# Swapping side chains on a nanobody against a bacterial globin

The surface this nanobody covers is mostly helical, with exposed aromatic and aliphatic side chains lying among polar and charged ones. It belongs to a globin from a Rhodospirillaceae bacterium. The starting model sets CDR1 and CDR2 against one end of that surface and runs CDR3 across the rest.

Target sequence: MSTDLDFEAVAEAFYAALFREAPDVERLFRDETNKTVMFVNALESISGLERGDPHFADFMAMLGQRHRDIGITQQHLKAGWTAFNEALDVGGGNLTLPRRQFYRDAFKKLVAAMNYDPDDLH

Starting nanobody: DVQLVESGGGLVNPGGSLRLSCAASGRTFKYLVLGWFRQAPGKEREFVVAIDHDGKTEDAVSLEGRFTISRDNAKNTVYLQINSLRPEDTAVYYCASGFQYPGLSLSGEPIYQYWGQGTLVTVSS

Here is the predicted structure of the unmutated complex.
């Protein structure tokens, strides 16, 4: 039986893997930042993109620019892709293959909406 | 998806108080930013107050602290307490939910992806 994500477990695994793959990214997180909330926000942002709201698309593009302004590169997104896939395998429980693919596609949509390259994640 | 349903609107006398409720669906409630907006007849919708995941609040300065937001994560419900009601507070009040983004104000409408249908508050003159 597939379940939805255990958000806290998946987020913990994601950030552990991200900071291992790209240690320089860890310095960009402030101590008061709740990583689980940021992770859930990213996943919920898919719903806004799927609805096709043009104001939300412009908002995501602005967030992408903020990432570039603080030094987040395409190479960091490659590290994030690796970390996300690891998190789905370890912290996602018994996801079905279709649900796993849904979350992988969601990650690519967010990358594209932020004006990074969704086809350059390996 | 999050669905939001406001309740508690109605007719009140000037100087009175009113508590609005907004029931939310889904299992992500405790991670969301919750906010209240309002739209008076003939005016643009405006920000009233919001509360983040940690319970930190941000309110519109022009409202002079008469509007207090609170949340109950166990009930998936956010509340708006309106005190010292004035005729200019007459409006449709909207509950909205959205996402926490580091460094961004909670007052910006683009962070809110889900909106209720609104509840009318009328302050008699």
């Amino acid at each position: 039986m597939s379940t939805d994500l255990d958000f806290e477990a998946v987020a913990e695994a994601f950030y552990a893997a991200l900071f291992r793959e790209a240690p320089d990214v860890e310095r960009l997180f402030r101590d008061e930042t709740n990583k689980t909330v940021m992770f859930v926000n990213a996943l919920e942002s898919i719903s806004g993109l799927e609805r096709g709201d043009p104001h939300f698309a412009d908002f995501m593009a602005m967030l992408g620019q903020r990432h570039r302004d603080i030094g987040i590169t395409q190479q960091h997104l490659k590290a994030g892709w690796t970390a996300f896939n690891e998190a789905l395998d370890v912290g996602g429980g018994n996801l079905t293959l279709p649900r796993r693919q849904f979350y992988r596609d969601a990650f690519k949509k967010l990358v594209a909406a932020m004006n990074y390259d969704p086809d350059d994640l390996h | 998806d999050v669905q939001l349903v406001e309740s508690g609107g109605g007719l009140v006398n000037p100087g009175g108080s009113l508590r609005l409720s907004c029931a939310a669906s889904g299992r992500t409630f405790k991670y969301l930013v919750l906010g209240w907006f309002r739209q008076a007849p003939g005016k643009e919708r405006e920000f009233v107050v919001a509360i983040d995941h940690d319970g930190k609040t941000e309110d519109a300065v022009s409202l002079e602290g008469r509007f207090t937001i609170s949340r109950d994560n166990a009930k998936n419900t956010v509340y708006l307490q309106i005190n010292s009601l004035r005729p200019e507070d007459t409006a449709v009040y909207y509950c909205a939910s959205g996402f926490q983004y580091p460094g961004l104000s909670l007052s910006g409408e683009p962070i809110y992806q889900y909106w209720g249908q609104g509840t009318l508050v009328t302050v008699s003159s």

Numbering is sequential along each chain, with no antibody scheme, and all swaps are in the binder. Every structure and binding outcome here comes from computation rather than experiment.

## Round 1: Y31Q, P102L, Y114K

In CDR1, Y31 lies against target T36, V37 and V40. In CDR3, the P102 backbone hydrogen-bonds to target R66, and Y114 to target S47.

It would seem that these swaps leave predicted affinity far lower, so the start remains the running best. The variant has no reliable modelled pose, which leaves no new contacts to read and no single swap to blame.

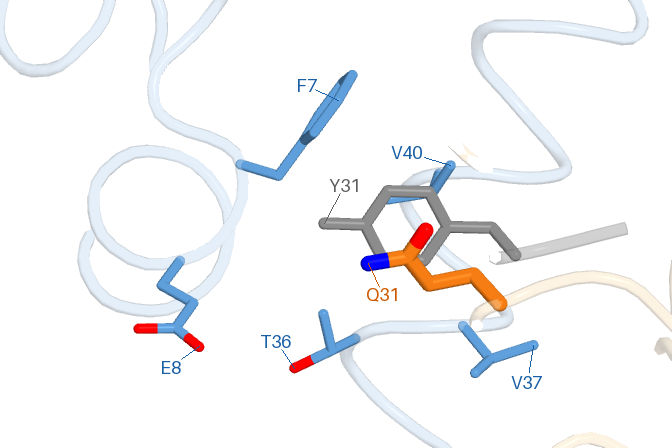
Y31Q, old side chain in gray and new in orange, with target F7, E8, T36, V37 and V40 in blue. Only one of the repeated predictions is pictured each time, with dashes for its possible hydrogen bonds; a bond that most other predictions lack is treated as absent in the text.

## Round 2: F99N, Y101T, Y114H

F99 touches target N41, E44, S45 and F56. Y101 covers target F59 and L63 and hydrogen-bonds to S45, while Y114 bonds to S47.

This variant roughly keeps its predicted affinity and is not carried forward. N99 meets target N41 and bonds to S45, H114 bonds to E44, and T101 only grazes F59 and L63. The new hydrogen bonds may offset the lost aromatic contact.

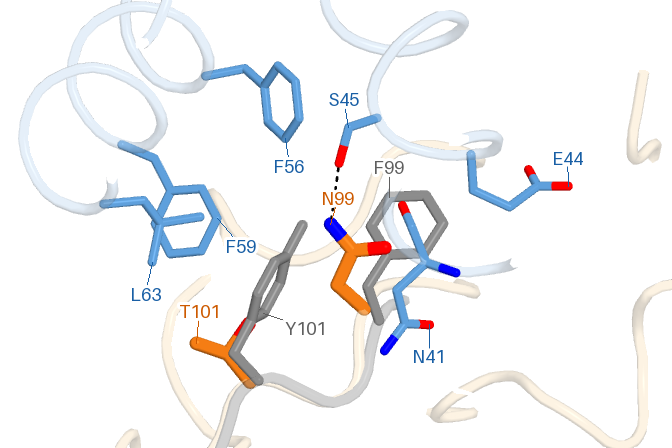
F99N and Y101T with target N41, E44, S45, F56, F59 and L63.

## Round 3: Q113L

Q113, late in CDR3, rests on target F56, hydrogen-bonds to the G48 backbone and uses its own backbone to bond to R51.

The verdict on Q113L is improved predicted binding, making it the running best. L113 nestles against target H55, F56 and F59. Burying a leucine among those rings is probably worth more than the hydrogen bonds given up.

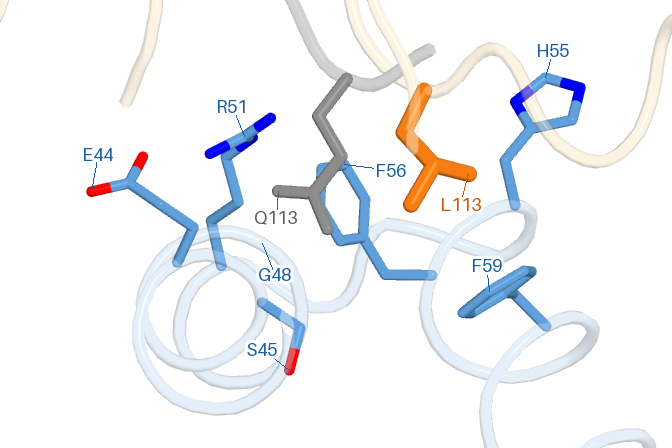
Q113L with target G48, R51, H55, F56 and F59.

## Round 4: K30R, L104F

K30 in CDR1 forms a salt bridge with target E8, and L104 in CDR3 leans on target R66.

Once these swaps are introduced, the nanobody becomes a tighter binder by prediction, and both are kept. R30 retains the bridge, while F104 spreads over target F59, M62, L63 and R66. A broad ring on that greasy patch is the likelier explanation, though the pair is not separated.

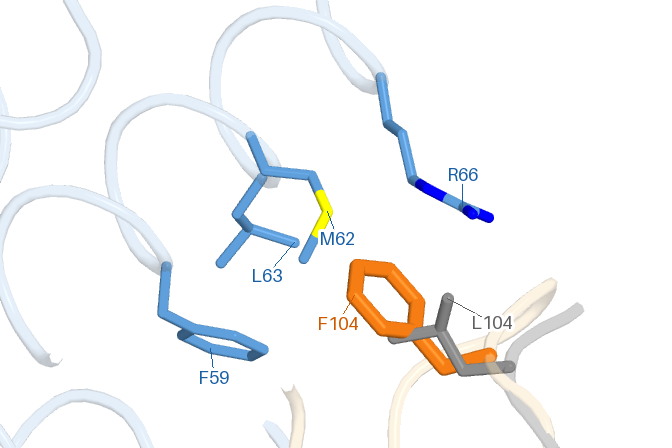
L104F with target F59, M62, L63 and R66.

## Round 5: F99G, Y101F

F99 now contacts target N41, E44, S45 and F59. Y101 touches target M38, N41, F59 and L63 and hydrogen-bonds to the M38 and A42 backbones.

If the binder takes on both swaps, its engagement will likely be impaired, so they are dropped. G99 hardly reaches target N41, and F101 keeps only F59 and L63. Glycine probably leaves a gap and loosens the loop, although the lost tyrosine hydroxyl is not ruled out.

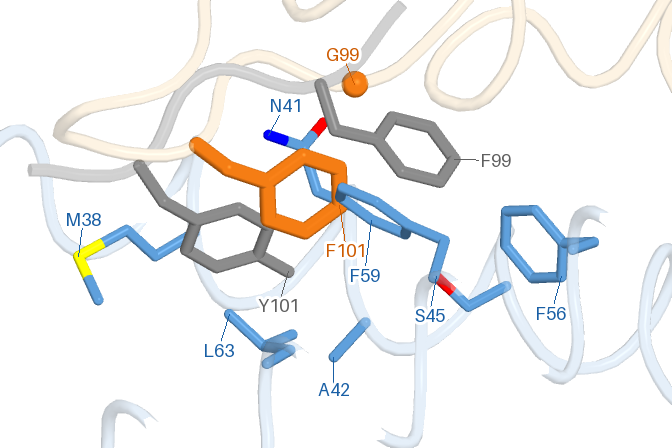
Y101F and F99G with target M38, N41, A42, S45, F56, F59 and L63.

## Round 6: L32N, Q100L, P102L

L32 in CDR1 skims target N41, Q100 skims V37, M38 and N41, and P102 sits against M38.

Here the trio lowers predicted binding and is discarded. N32 hydrogen-bonds to target E44, and the L100 and L102 backbones bond to N41 and R66 respectively. Binder D1 and V2 lose their contacts, but the interface offers no clear explanation.

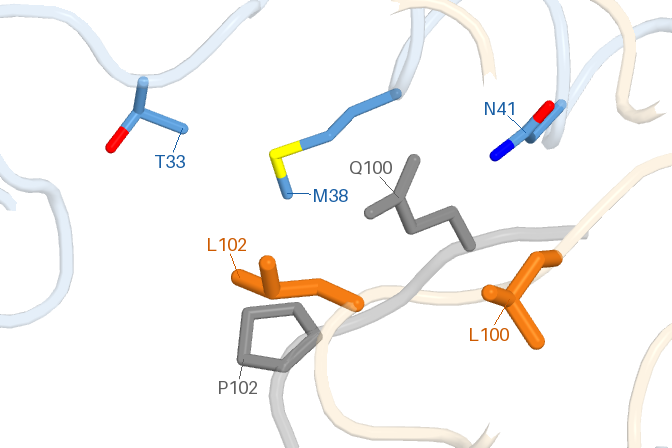
P102L and Q100L with target T33, M38 and N41.

## Round 7: Y101F, P102L, G108E

Y101 spans target M38, N41, F59 and L63, with its bonds to the target backbone. P102 touches M38, and G108 has no consistent contact.

It would seem that this combination leaves predicted affinity lower, and the running best stands. F101 keeps the packing and reaches target A42 but loses the hydrogen bonds, L102 still meets M38, and E108 forms a salt bridge with R66. Replacing both a proline and a glycine may disturb the shape of CDR3 more than the bridge repays.

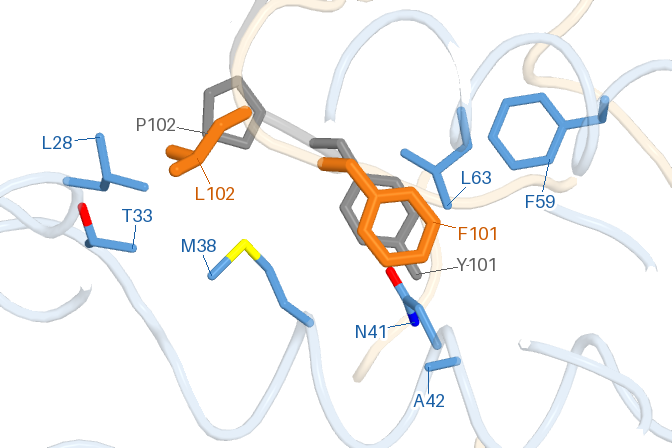
Y101F and P102L with target M38, N41, A42, F59 and L63.

## Round 8: F99L, Y101F, S105R

F99 lies along target N41, E44, S45 and F59. Y101 still has its packing and its bonds to the M38 and A42 backbones, and S105 makes no lasting contact.

This variant gains predicted affinity and becomes the running best. L99 fits against target N41, E44, S45 and F56, and F101 against N41, A42, F59 and L63, while R105 stays free. Y101F also appears in two losing variants, so its company seems to matter. Leucine may fill the space that glycine leaves empty, but no swap can be credited alone.

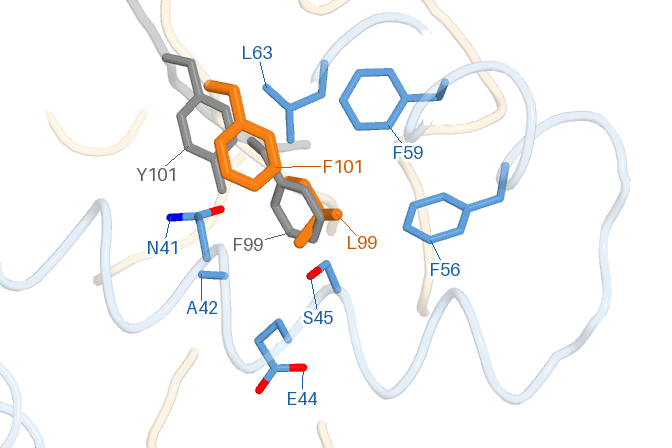
Y101F and F99L with target N41, A42, E44, S45, F56, F59 and L63.

## Round 9: Q100L, P102L, E109R

The Q100 backbone hydrogen-bonds to target N41, P102 brushes R66, and E109 has no regular partner.

The verdict on these three is reduced predicted binding, and none is kept. L100 preserves the backbone bond, while L102 and R109 find no stable contact. Binder F104 loses target L63, perhaps reflecting a shift in the loop.

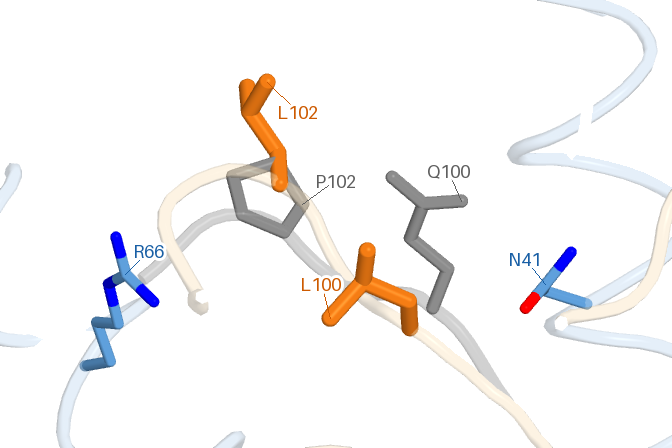
Q100L and P102L with target N41 and R66.

## Round 10: Q100L

This time Q100, whose backbone bonds to target N41, changes alone.

Once Q100L is introduced, the nanobody becomes a weaker binder in the model, so glutamine stays. L100 keeps the bond and adds contact with target V37, while binder L113 loses G48 and Y114 loses its packing against E44. The cause is unclear, but the extra hydrophobic contact does not appear to pay.

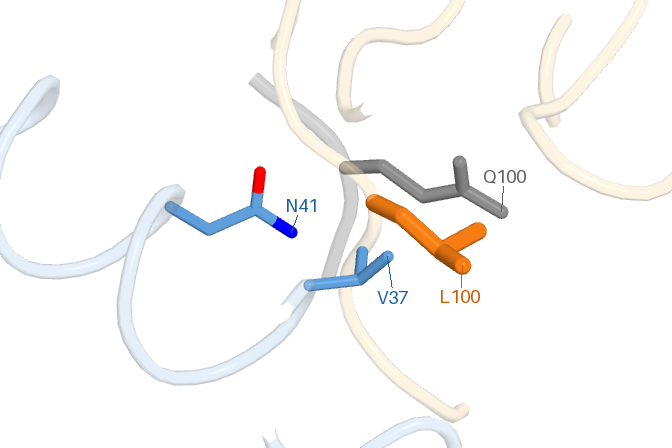
Q100L with target V37 and N41.

## Round 11: P102L, P110D

P102 just reaches target R66, and P110 rests against H55.

If the binder takes on this pair, its engagement is expected to be impaired, and both prolines stay. L102 remains marginal, and D110 lies against target F59. A carboxylate is a poor partner for that ring, but P102L, present only in losing variants, could also be responsible.

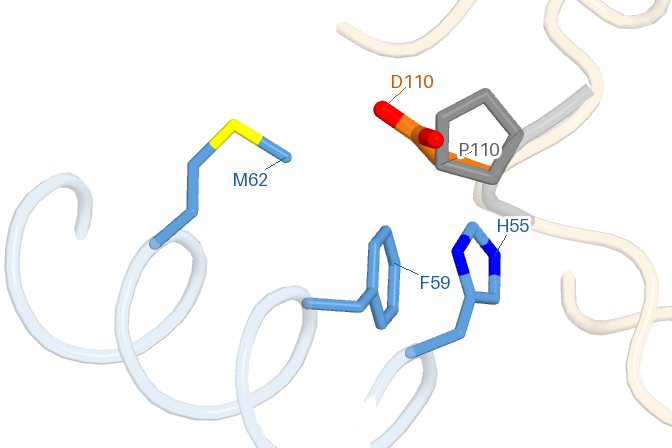
P110D with target H55, F59 and M62, the old binder laid onto the new pose.

## Round 12: F104S

F104 covers target F59, M62 and L63.

Here F104S lowers predicted binding and is dropped. S104 makes only glancing contact with target F59 and R66. Serine is probably too small and polar to cover this patch, which supports the reading of round 4.

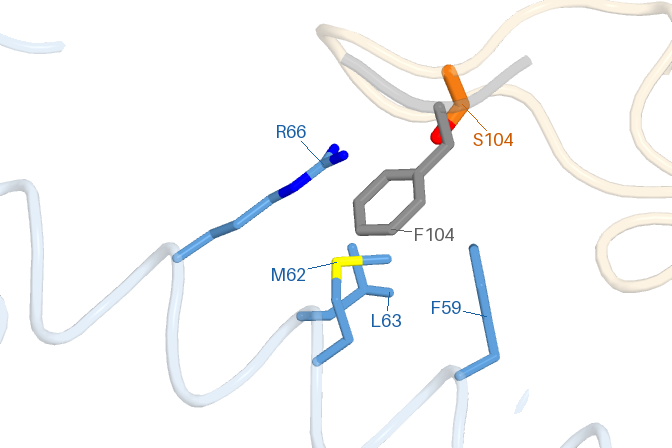
F104S with target F59, M62, L63 and R66.

## Round 13: P110G

P110 sits against target H55.

It would seem that P110G leaves predicted affinity about where it was, and the running best is unchanged. G110 only brushes target F56 and F59, suggesting that the proline's contact contributes little.

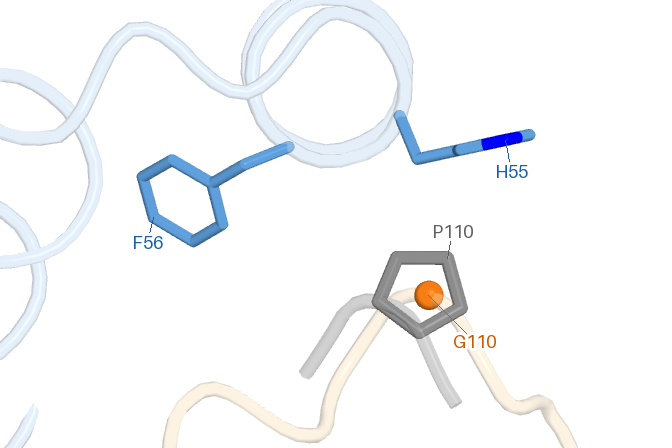
P110G with target H55 and F56.

## Round 14: Y31L

Y31 lies across target F7, T36, V37 and V40, hydrogen-bonds to E8 and bonds through its backbone to N41.

The Y31L variant loses predicted affinity and is set aside. L31 keeps target T36, V37 and V40 but gives up F7 and both hydrogen bonds, even as binder R30 regains its bridge to E8. The site seems to reward tyrosine's reach and hydroxyl.

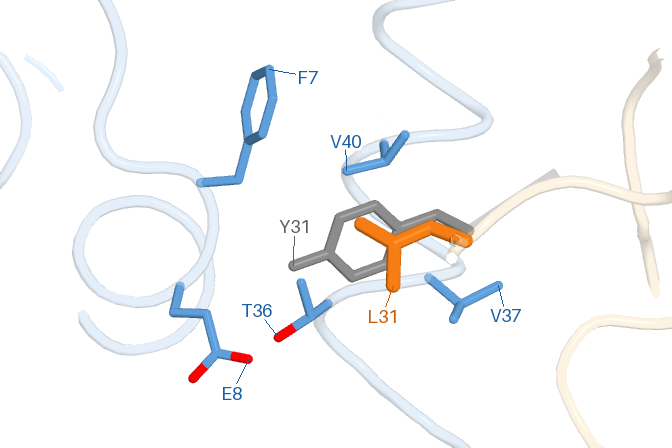
Y31L with target F7, E8, T36, V37 and V40.

## Round 15: T28H

T28 in CDR1 tucks against target F7, V40 and E44 and hydrogen-bonds to E44.

The verdict on T28H is reduced predicted binding, so threonine stays. H28 retains target F7 and the E44 bond but loses V40. A compact, branched side chain probably fits here better than a flat ring.

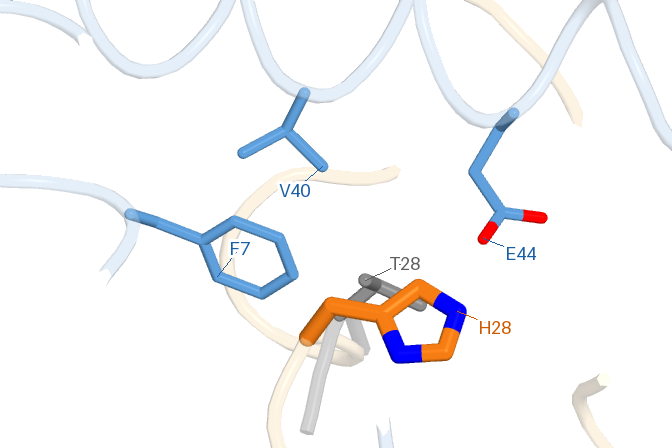
T28H with target F7, V40 and E44.

## The overall best and what this target wants

The overall best comes from round 8 and carries K30R, F99L, Y101F, L104F, S105R and Q113L. It has a confidently modelled interface and is predicted to bind far better than the start.

Final nanobody: DVQLVESGGGLVNPGGSLRLSCAASGRTFRYLVLGWFRQAPGKEREFVVAIDHDGKTEDAVSLEGRFTISRDNAKNTVYLQINSLRPEDTAVYYCASGLQFPGFRLSGEPIYLYWGQGTLVTVSS

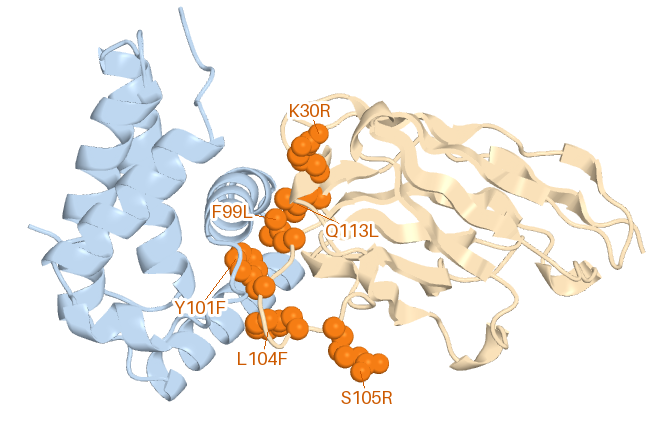
The whole final complex, target pale blue and binder pale orange, with side chains that differ from the start as orange spheres.

The predictions favor hydrophobic CDR3 side chains over target F56, F59, M62 and L63. Single swaps support leucine over glutamine at binder position 113 and phenylalanine over serine at 104. L99 and F101 fill the stretch beside target N41, though their support comes only as a group, and polar replacements there break even in one combination.

In CDR1, the models prefer side chains that combine packing with a hydrogen bond: T28 against target F7, V40 and E44, and Y31 reaching from V37 to E8. Binder R30 and R105 make no steady contact in the final model, so their value is unproven, and position 110 tolerates glycine.

The predictions argue against Q100L, F104S, Y31L and T28H individually. F99G, P110D and especially the repeatedly unsuccessful P102L also call for caution, although each is tested only alongside other swaps.